Designing a nanobody against a putative monooxygenase

The target is a putative monooxygenase from Streptomycetaceae.

Target sequence: MSEVTVVGRVVAKAGKEAELAQLLQAVIEPTRNEEGSLHYSIQQSIETPEEFIAIERWRHTEDLQRHFRSAHSQHLAAAVESLLAEPIKITTYRELTCGESPHEGDR

Starting nanobody, numbered sequentially along its chain: EVQLVESGGGVVQPGGSLRLSCAASGFDFSKYYMYWYRQAAGIERELIASIDDDGEPEYVDSVKGRFTISRDNSENTMYLQMNSLRAEDTGLYYCATIKISPWFMGLVWGQGTLVTVSS

All structures here are computed models, and every effect on binding is a prediction that no experiment has checked.

1. The starting nanobody has no reliable position on the target, so its CDR3 residues Ile98 and Trp103 have no assignable contacts. What do I98L and W103L do? Predicted binding is stronger, and this variant becomes the template for further replacements. Leu98 now rests against target Ala77, while Leu103 forms a backbone-to-backbone hydrogen bond with target Ile90. Shedding the bulky tryptophan may let the loop approach that strand, though either replacement could be responsible.

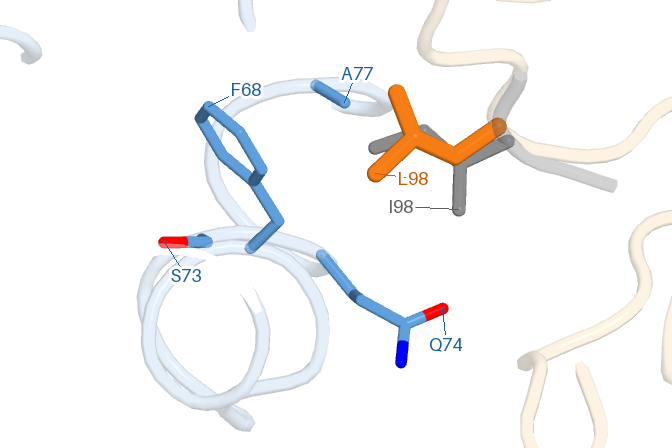
The I98L site, with the old side chain gray, the new one orange, and target Phe68, Ser73, Gln74 and Ala77 blue. Here and below, any dashes link polar atoms that lie close in one sampled model; only those that persist from model to model count as bonds in the text.

2. In CDR1, Tyr33 lies against the target's helical Ala71, Gln74 and His75, and its backbone hydrogen-bonds to Gln74. In CDR3, Leu103 pairs with target Ile90, and Leu107 touches target Ala77 and Glu81. How do Y33F, L103G and L107A fare together? The variant ranks far lower, and the template stays. No dependable complex emerges, so this round cannot show which replacement does the damage.

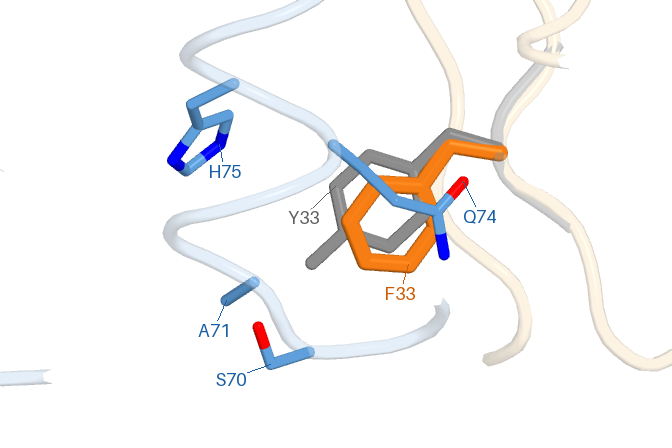
Y33F, overlaid on the template's pose, beside target Ser70, Ala71, Gln74 and His75.

3. Binder Tyr32 leans on target Arg69, and binder Phe104 on target Pro87. What happens when Y32N and F104Y join L107A, which shortens the side chain facing target Ala77 and Glu81? Predicted binding is weaker, so none is kept. The nanobody cannot be placed with confidence. Trimming side chains in both CDR1 and CDR3 plausibly removes too much contact surface.

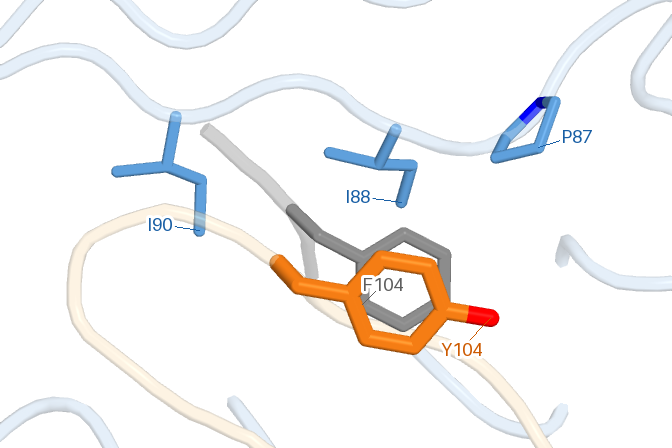
F104Y with target Pro87, Ile88 and Ile90.

4. Binder Tyr35 hydrogen-bonds to the backbone of target Gln74 and touches Ala78. What if Y35R is combined with Y32F, F104Y and L107F, at the positions facing target Arg69, Pro87 and the Ala77–Glu81 patch? This design ranks lower and is set aside. Its position on the target is uncertain. A charged arginine beside a small nonpolar residue, or a rigid ring at 107, may fit poorly, but the effects cannot be separated.

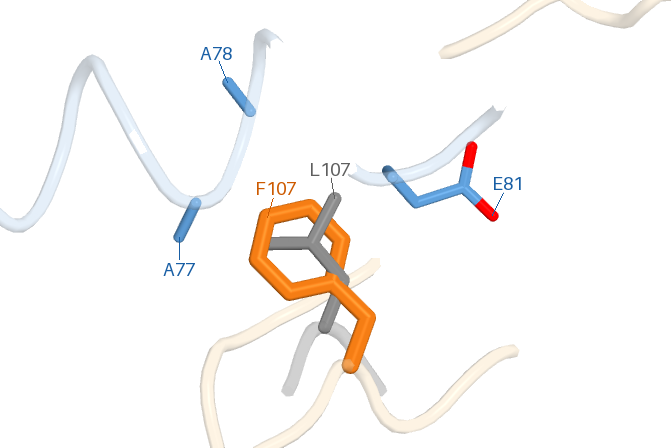
L107F with target Ala77, Ala78 and Glu81.

5. What does L107A do alone, given that binder Leu107 lies against target Ala77 and Glu81? Predicted binding is far weaker, and the template keeps its leucine. The variant has no well-defined binding mode. Alanine's methyl group cannot reach as far as leucine's branched chain, which suggests that this template depends on that packing against the helix.

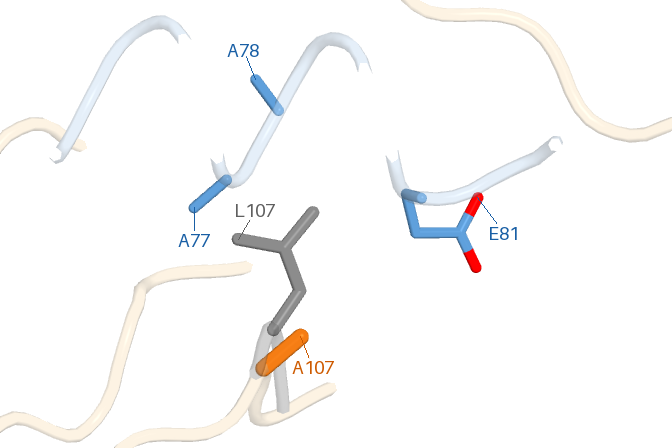
L107A, overlaid on the template's pose, beside target Ala77, Ala78 and Glu81.

6. The replacements of round 2 alter residues that meet the target's helical surface and Ile90. What follows when F104Y, at the contact with target Pro87, is added to that set of Y33F, L103G and L107A? The result ranks far below the template and is dropped. Again the model finds no trustworthy placement. L107A alone is enough for a fall of this size, so little can be inferred about the others.

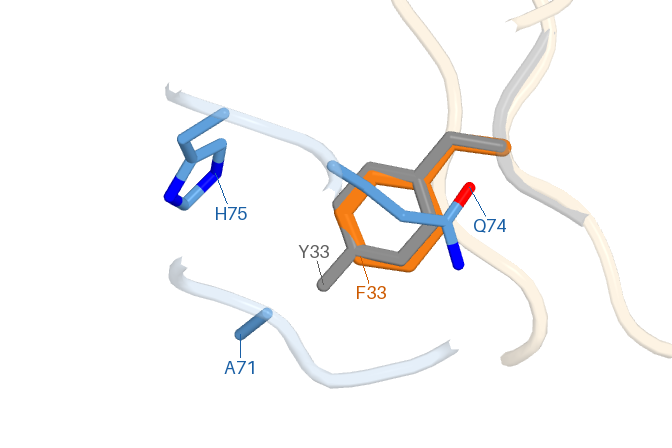
Y33F, superimposed on the template's pose, near target Ala71, Gln74 and His75.

7. Binder Tyr33 still meets target Ala71, Gln74 and His75, and binder Leu103 still pairs with the backbone of target Ile90. What about Y33F and L103G by themselves? The pair ranks higher and enters the template. Phe33 preserves the tyrosine's packing and backbone hydrogen bond, so the hydroxyl appears dispensable. Gly103 only grazes target Ile88, Lys89 and Ile90. These contacts do not explain the gain, but the comparison points to L107A as the cause of the loss in round 2.

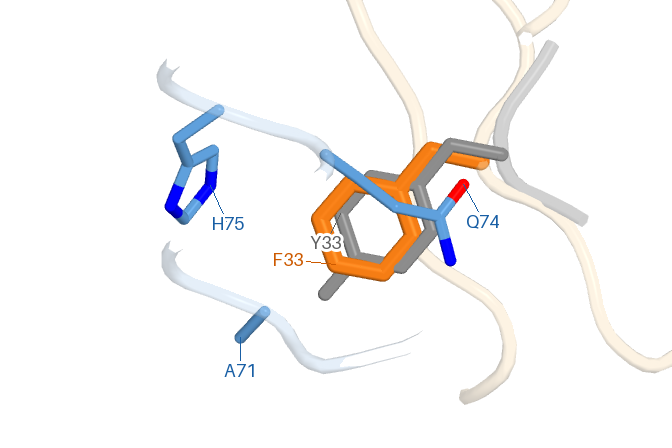
Y33F with target Ala71, Gln74 and His75.

8. Binder Tyr32 rests on target Arg69, while its neighbor Phe33 covers target Ala71, Gln74 and His75. How does the design respond to Y32E and F33L? Predicted binding becomes much weaker, and both rings are retained. The variant yields no reliable complex. Glutamate could in principle pair with arginine, but the broad surface of one or both aromatic rings seems to matter more here.

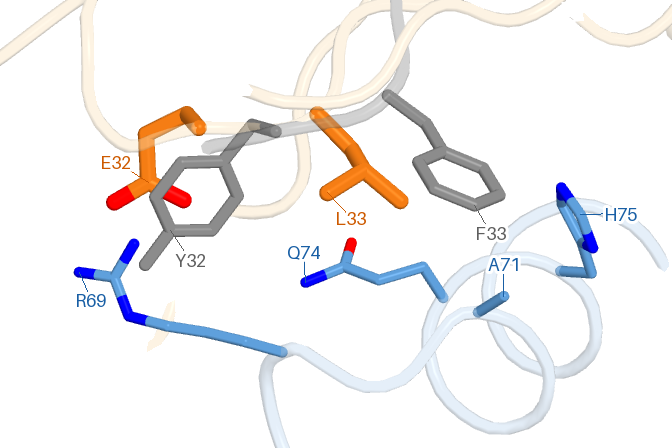
F33L and Y32E with target Arg69, Ala71, Gln74 and His75.

9. Binder Ser101 has no lasting contact with the target. What comes of S101T alongside Y32N, F104Y and L107A, which alter the residues touching target Arg69, Pro87, Ala77 and Glu81? The variant ranks far lower, leaving the template unchanged. Its contacts cannot be assigned with confidence. Shortening Leu107 is again a likely contributor.

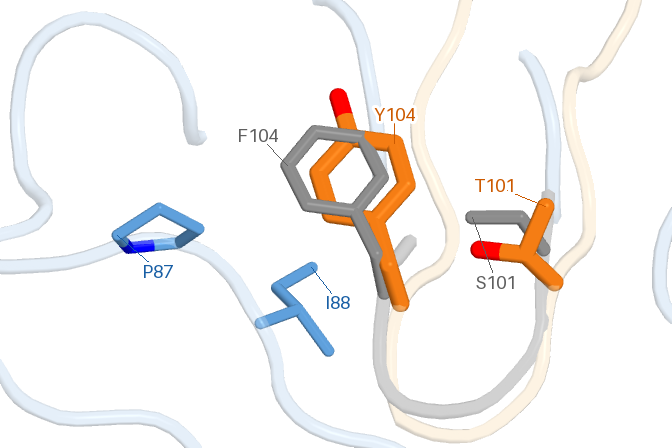
F104Y and S101T with target Pro87 and Ile88.

10. Binder Tyr35 offers a hydrogen bond to the backbone of target Gln74 and packing against Ala78. What is the effect of Y35H alone? Predicted binding is stronger, and His35 is carried forward. The histidine loses the hydrogen bond and merely brushes target Ala78, so the contacts do not account for the result. Perhaps a smaller ring lets the surrounding binder surface settle more comfortably against the helix.

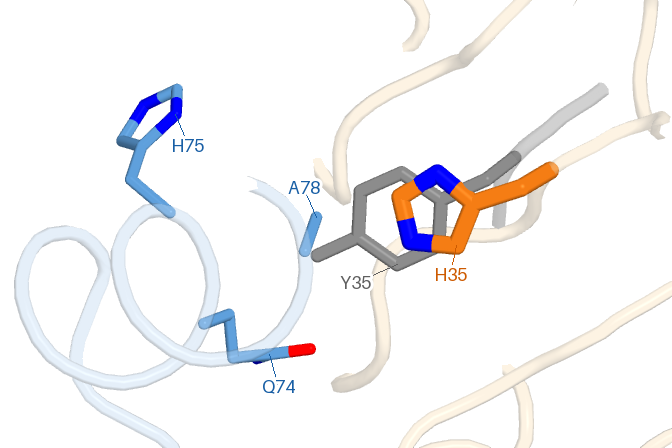
Y35H with target Gln74, His75 and Ala78.

11. Glu58 in CDR2 makes no consistent target contact, whereas binder Phe104 sits on target Pro87. Where do E58Y and F104Y leave the design? It ranks lower, and neither is adopted. Tyr58 finds no steady partner, Tyr104 stays on the proline, and framework Glu44 gains a salt bridge with target Lys13. Nothing in these contacts explains the decline, and an added salt bridge evidently does not guarantee a higher rank.

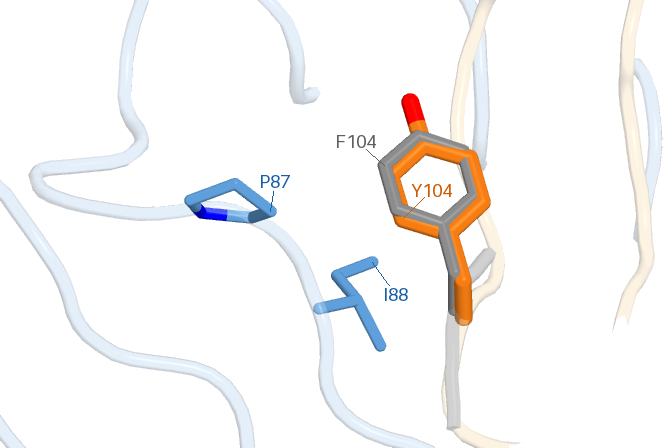
F104Y beside target Pro87 and Ile88.

12. In the present template, Phe104 touches target Pro87 and Leu107 touches target Glu81. What do F104Y and L107A give as a pair? Predicted binding is far weaker, so the template stands. The nanobody no longer has a clear position, which suggests that it still relies on Leu107 after the change to His35.

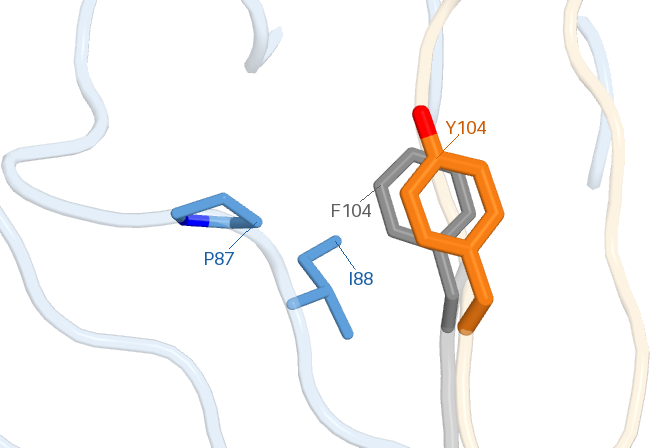
The F104Y site with target Pro87 and Ile88.

13. Binder Met105 pairs its backbone with that of target Ile88 and nestles against Ile88 and Ile90. Binder Tyr32 meets target Arg69, and Asp52 in CDR2 has no regular partner. How do Y32N, D52S and M105L perform? They rank far lower and are discarded. Leu105 reproduces the methionine's contacts and Ser52 remains unengaged, but Asn32 and neighboring binder Lys31 both lose hold of target Arg69. That loosening of CDR1 is a plausible cause, although a cost from the other replacements cannot be excluded.

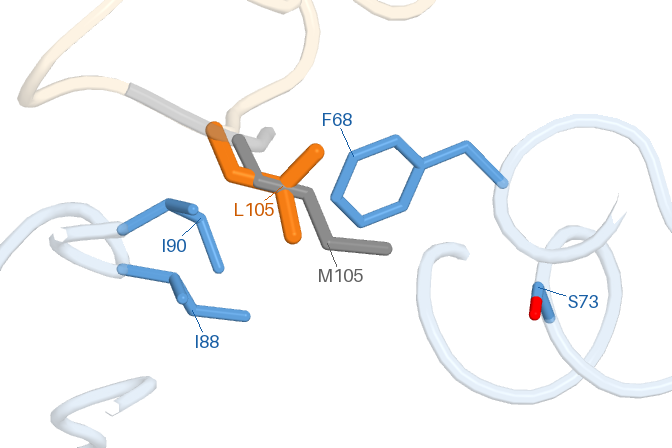
M105L with target Phe68, Ser73, Ile88 and Ile90.

14. Neither Asp52 nor Pro102 of the binder holds a steady target contact, and Phe104 remains on target Pro87. What results from D52S, P102N and F104Y? Predicted binding is stronger, and all three join the template. The Asn102 backbone hydrogen-bonds to target Lys89, and Tyr104 reaches that lysine as well as Pro87. In the framework, Tyr37 gains a hydrogen bond to the backbone of target Ala78, and Glu44 a salt bridge with target Lys13. Removing proline's constraint may help CDR3 follow the target strand. The other two replacements have appeared in lower-ranking variants, which fits this idea without isolating P102N.

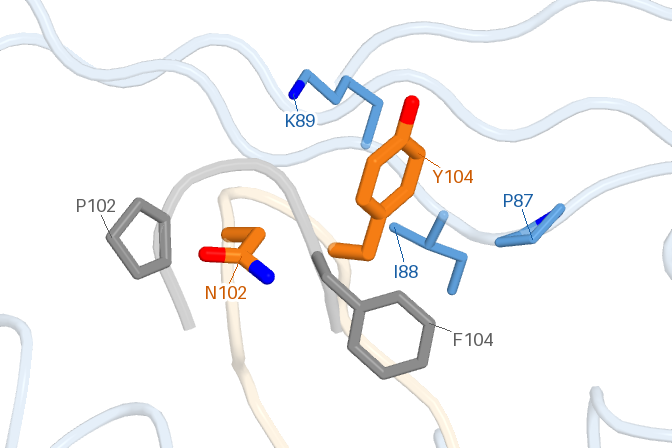
F104Y and P102N with target Pro87, Ile88 and Lys89.

15. Binder Ser101 still lacks a stable partner on the target. Does S101T alone make a difference? The design ranks lower, so serine stays. Thr101 is just as unengaged, leaving the contacts silent on the cause. Threonine's branching close to the backbone may disturb the loop's preferred shape.

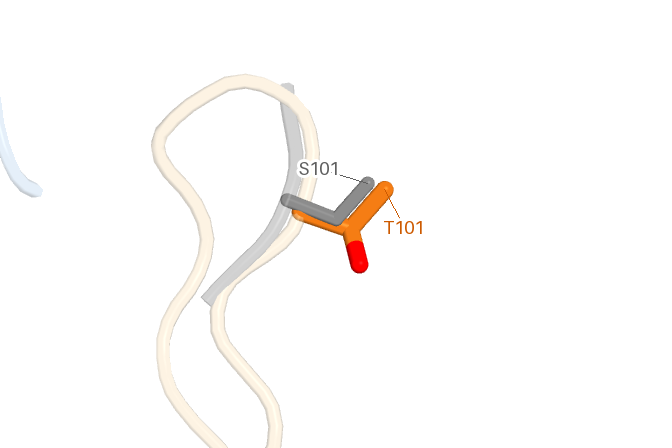
The S101T site, with no target residue near enough to be drawn.

16. Binder Glu58 now skims target His75, Ile100 touches target Phe68, Gly106 has no persistent contact, and Leu107 lies on target Ala77 and Glu81. What do E58Y, I100M, G106I and L107A do together? The variant ranks higher and becomes the template. Tyr58 packs against target His75, Met100 against Ile90, and Ile106 against Pro87, while Ala107 hardly reaches Glu81. Binder Leu47 gains contact with target Ala78 and Ala79, and binder Leu98 with Ala77. In CDR1, Lys31 and Tyr32 leave target Arg69, and Phe33 loses its hydrogen bond to target Gln74. The new packing probably outweighs these losses and makes Leu107 dispensable, but no single replacement can take the credit.

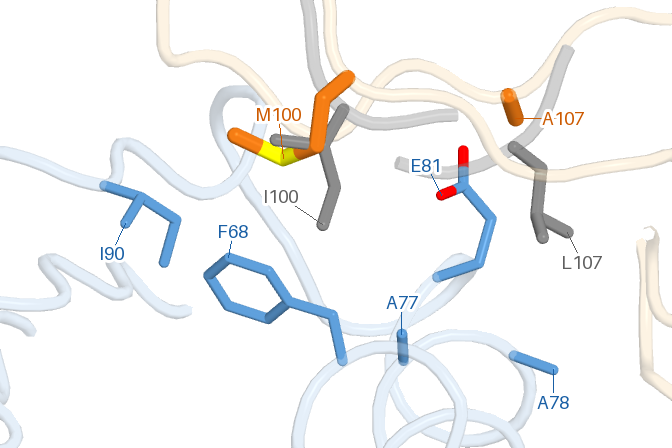
L107A and I100M with target Phe68, Ala77, Ala78, Glu81 and Ile90.

The design from round 16 is the best overall, ranking far higher than the start and having a confidently modeled interface. It carries Y33F, Y35H, D52S, E58Y, I98L, I100M, P102N, W103G, F104Y, G106I and L107A.

Final sequence: EVQLVESGGGVVQPGGSLRLSCAASGFDFSKYFMHWYRQAAGIERELIASISDDGEPYYVDSVKGRFTISRDNSENTMYLQMNSLRAEDTGLYYCATLKMSNGYMIAVWGQGTLVTVSS

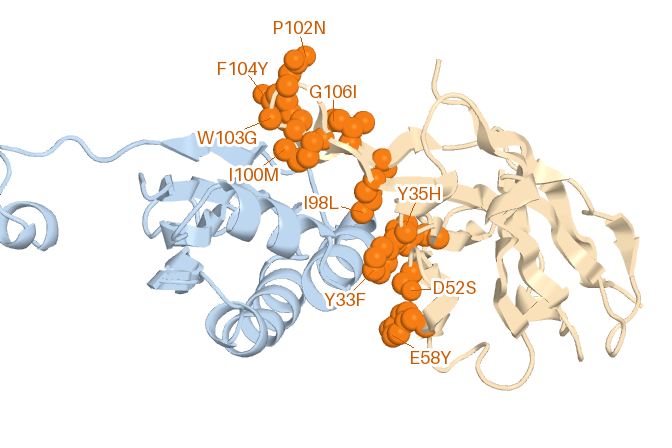
The whole final complex, with the target pale blue, the binder pale orange, and side chains that differ from the start as orange spheres.

The predictions favor a binder that engages both the target's helical surface and its loop and strand from Pro87 to Ile90. On the helical surface, they favor aromatic and nonpolar side chains: binder Phe33 on target Ala71 and Gln74, Tyr58 on His75, and Leu47 and Leu98 across the alanines at 77 to 79. At binder position 35, beside target Ala78, histidine is preferred to the larger tyrosine. The framework contributes too, with Tyr37 bonding to the backbone of target Ala78, Tyr37 and Trp109 lying against target Glu81, and Glu44 pairing with target Lys13.

Along the loop and strand, the models favor a CDR3 that can offer its backbone, with binder Asn102, Gly103 and Met105 hydrogen-bonding to target Lys89, Ile90 and Ile88, respectively. Sizable, largely nonpolar side chains flank these bonds: binder Met100 on target Ile90, and binder Tyr104 and Ile106 on target Pro87.

The predictions argue against threonine at binder position 101 and, less certainly because those replacements come in groups, against removing the aromatic rings at 32 and 33 or keeping proline at 102. They also disfavor shortening binder Leu107, a change tolerated only in the design that gains new packing elsewhere.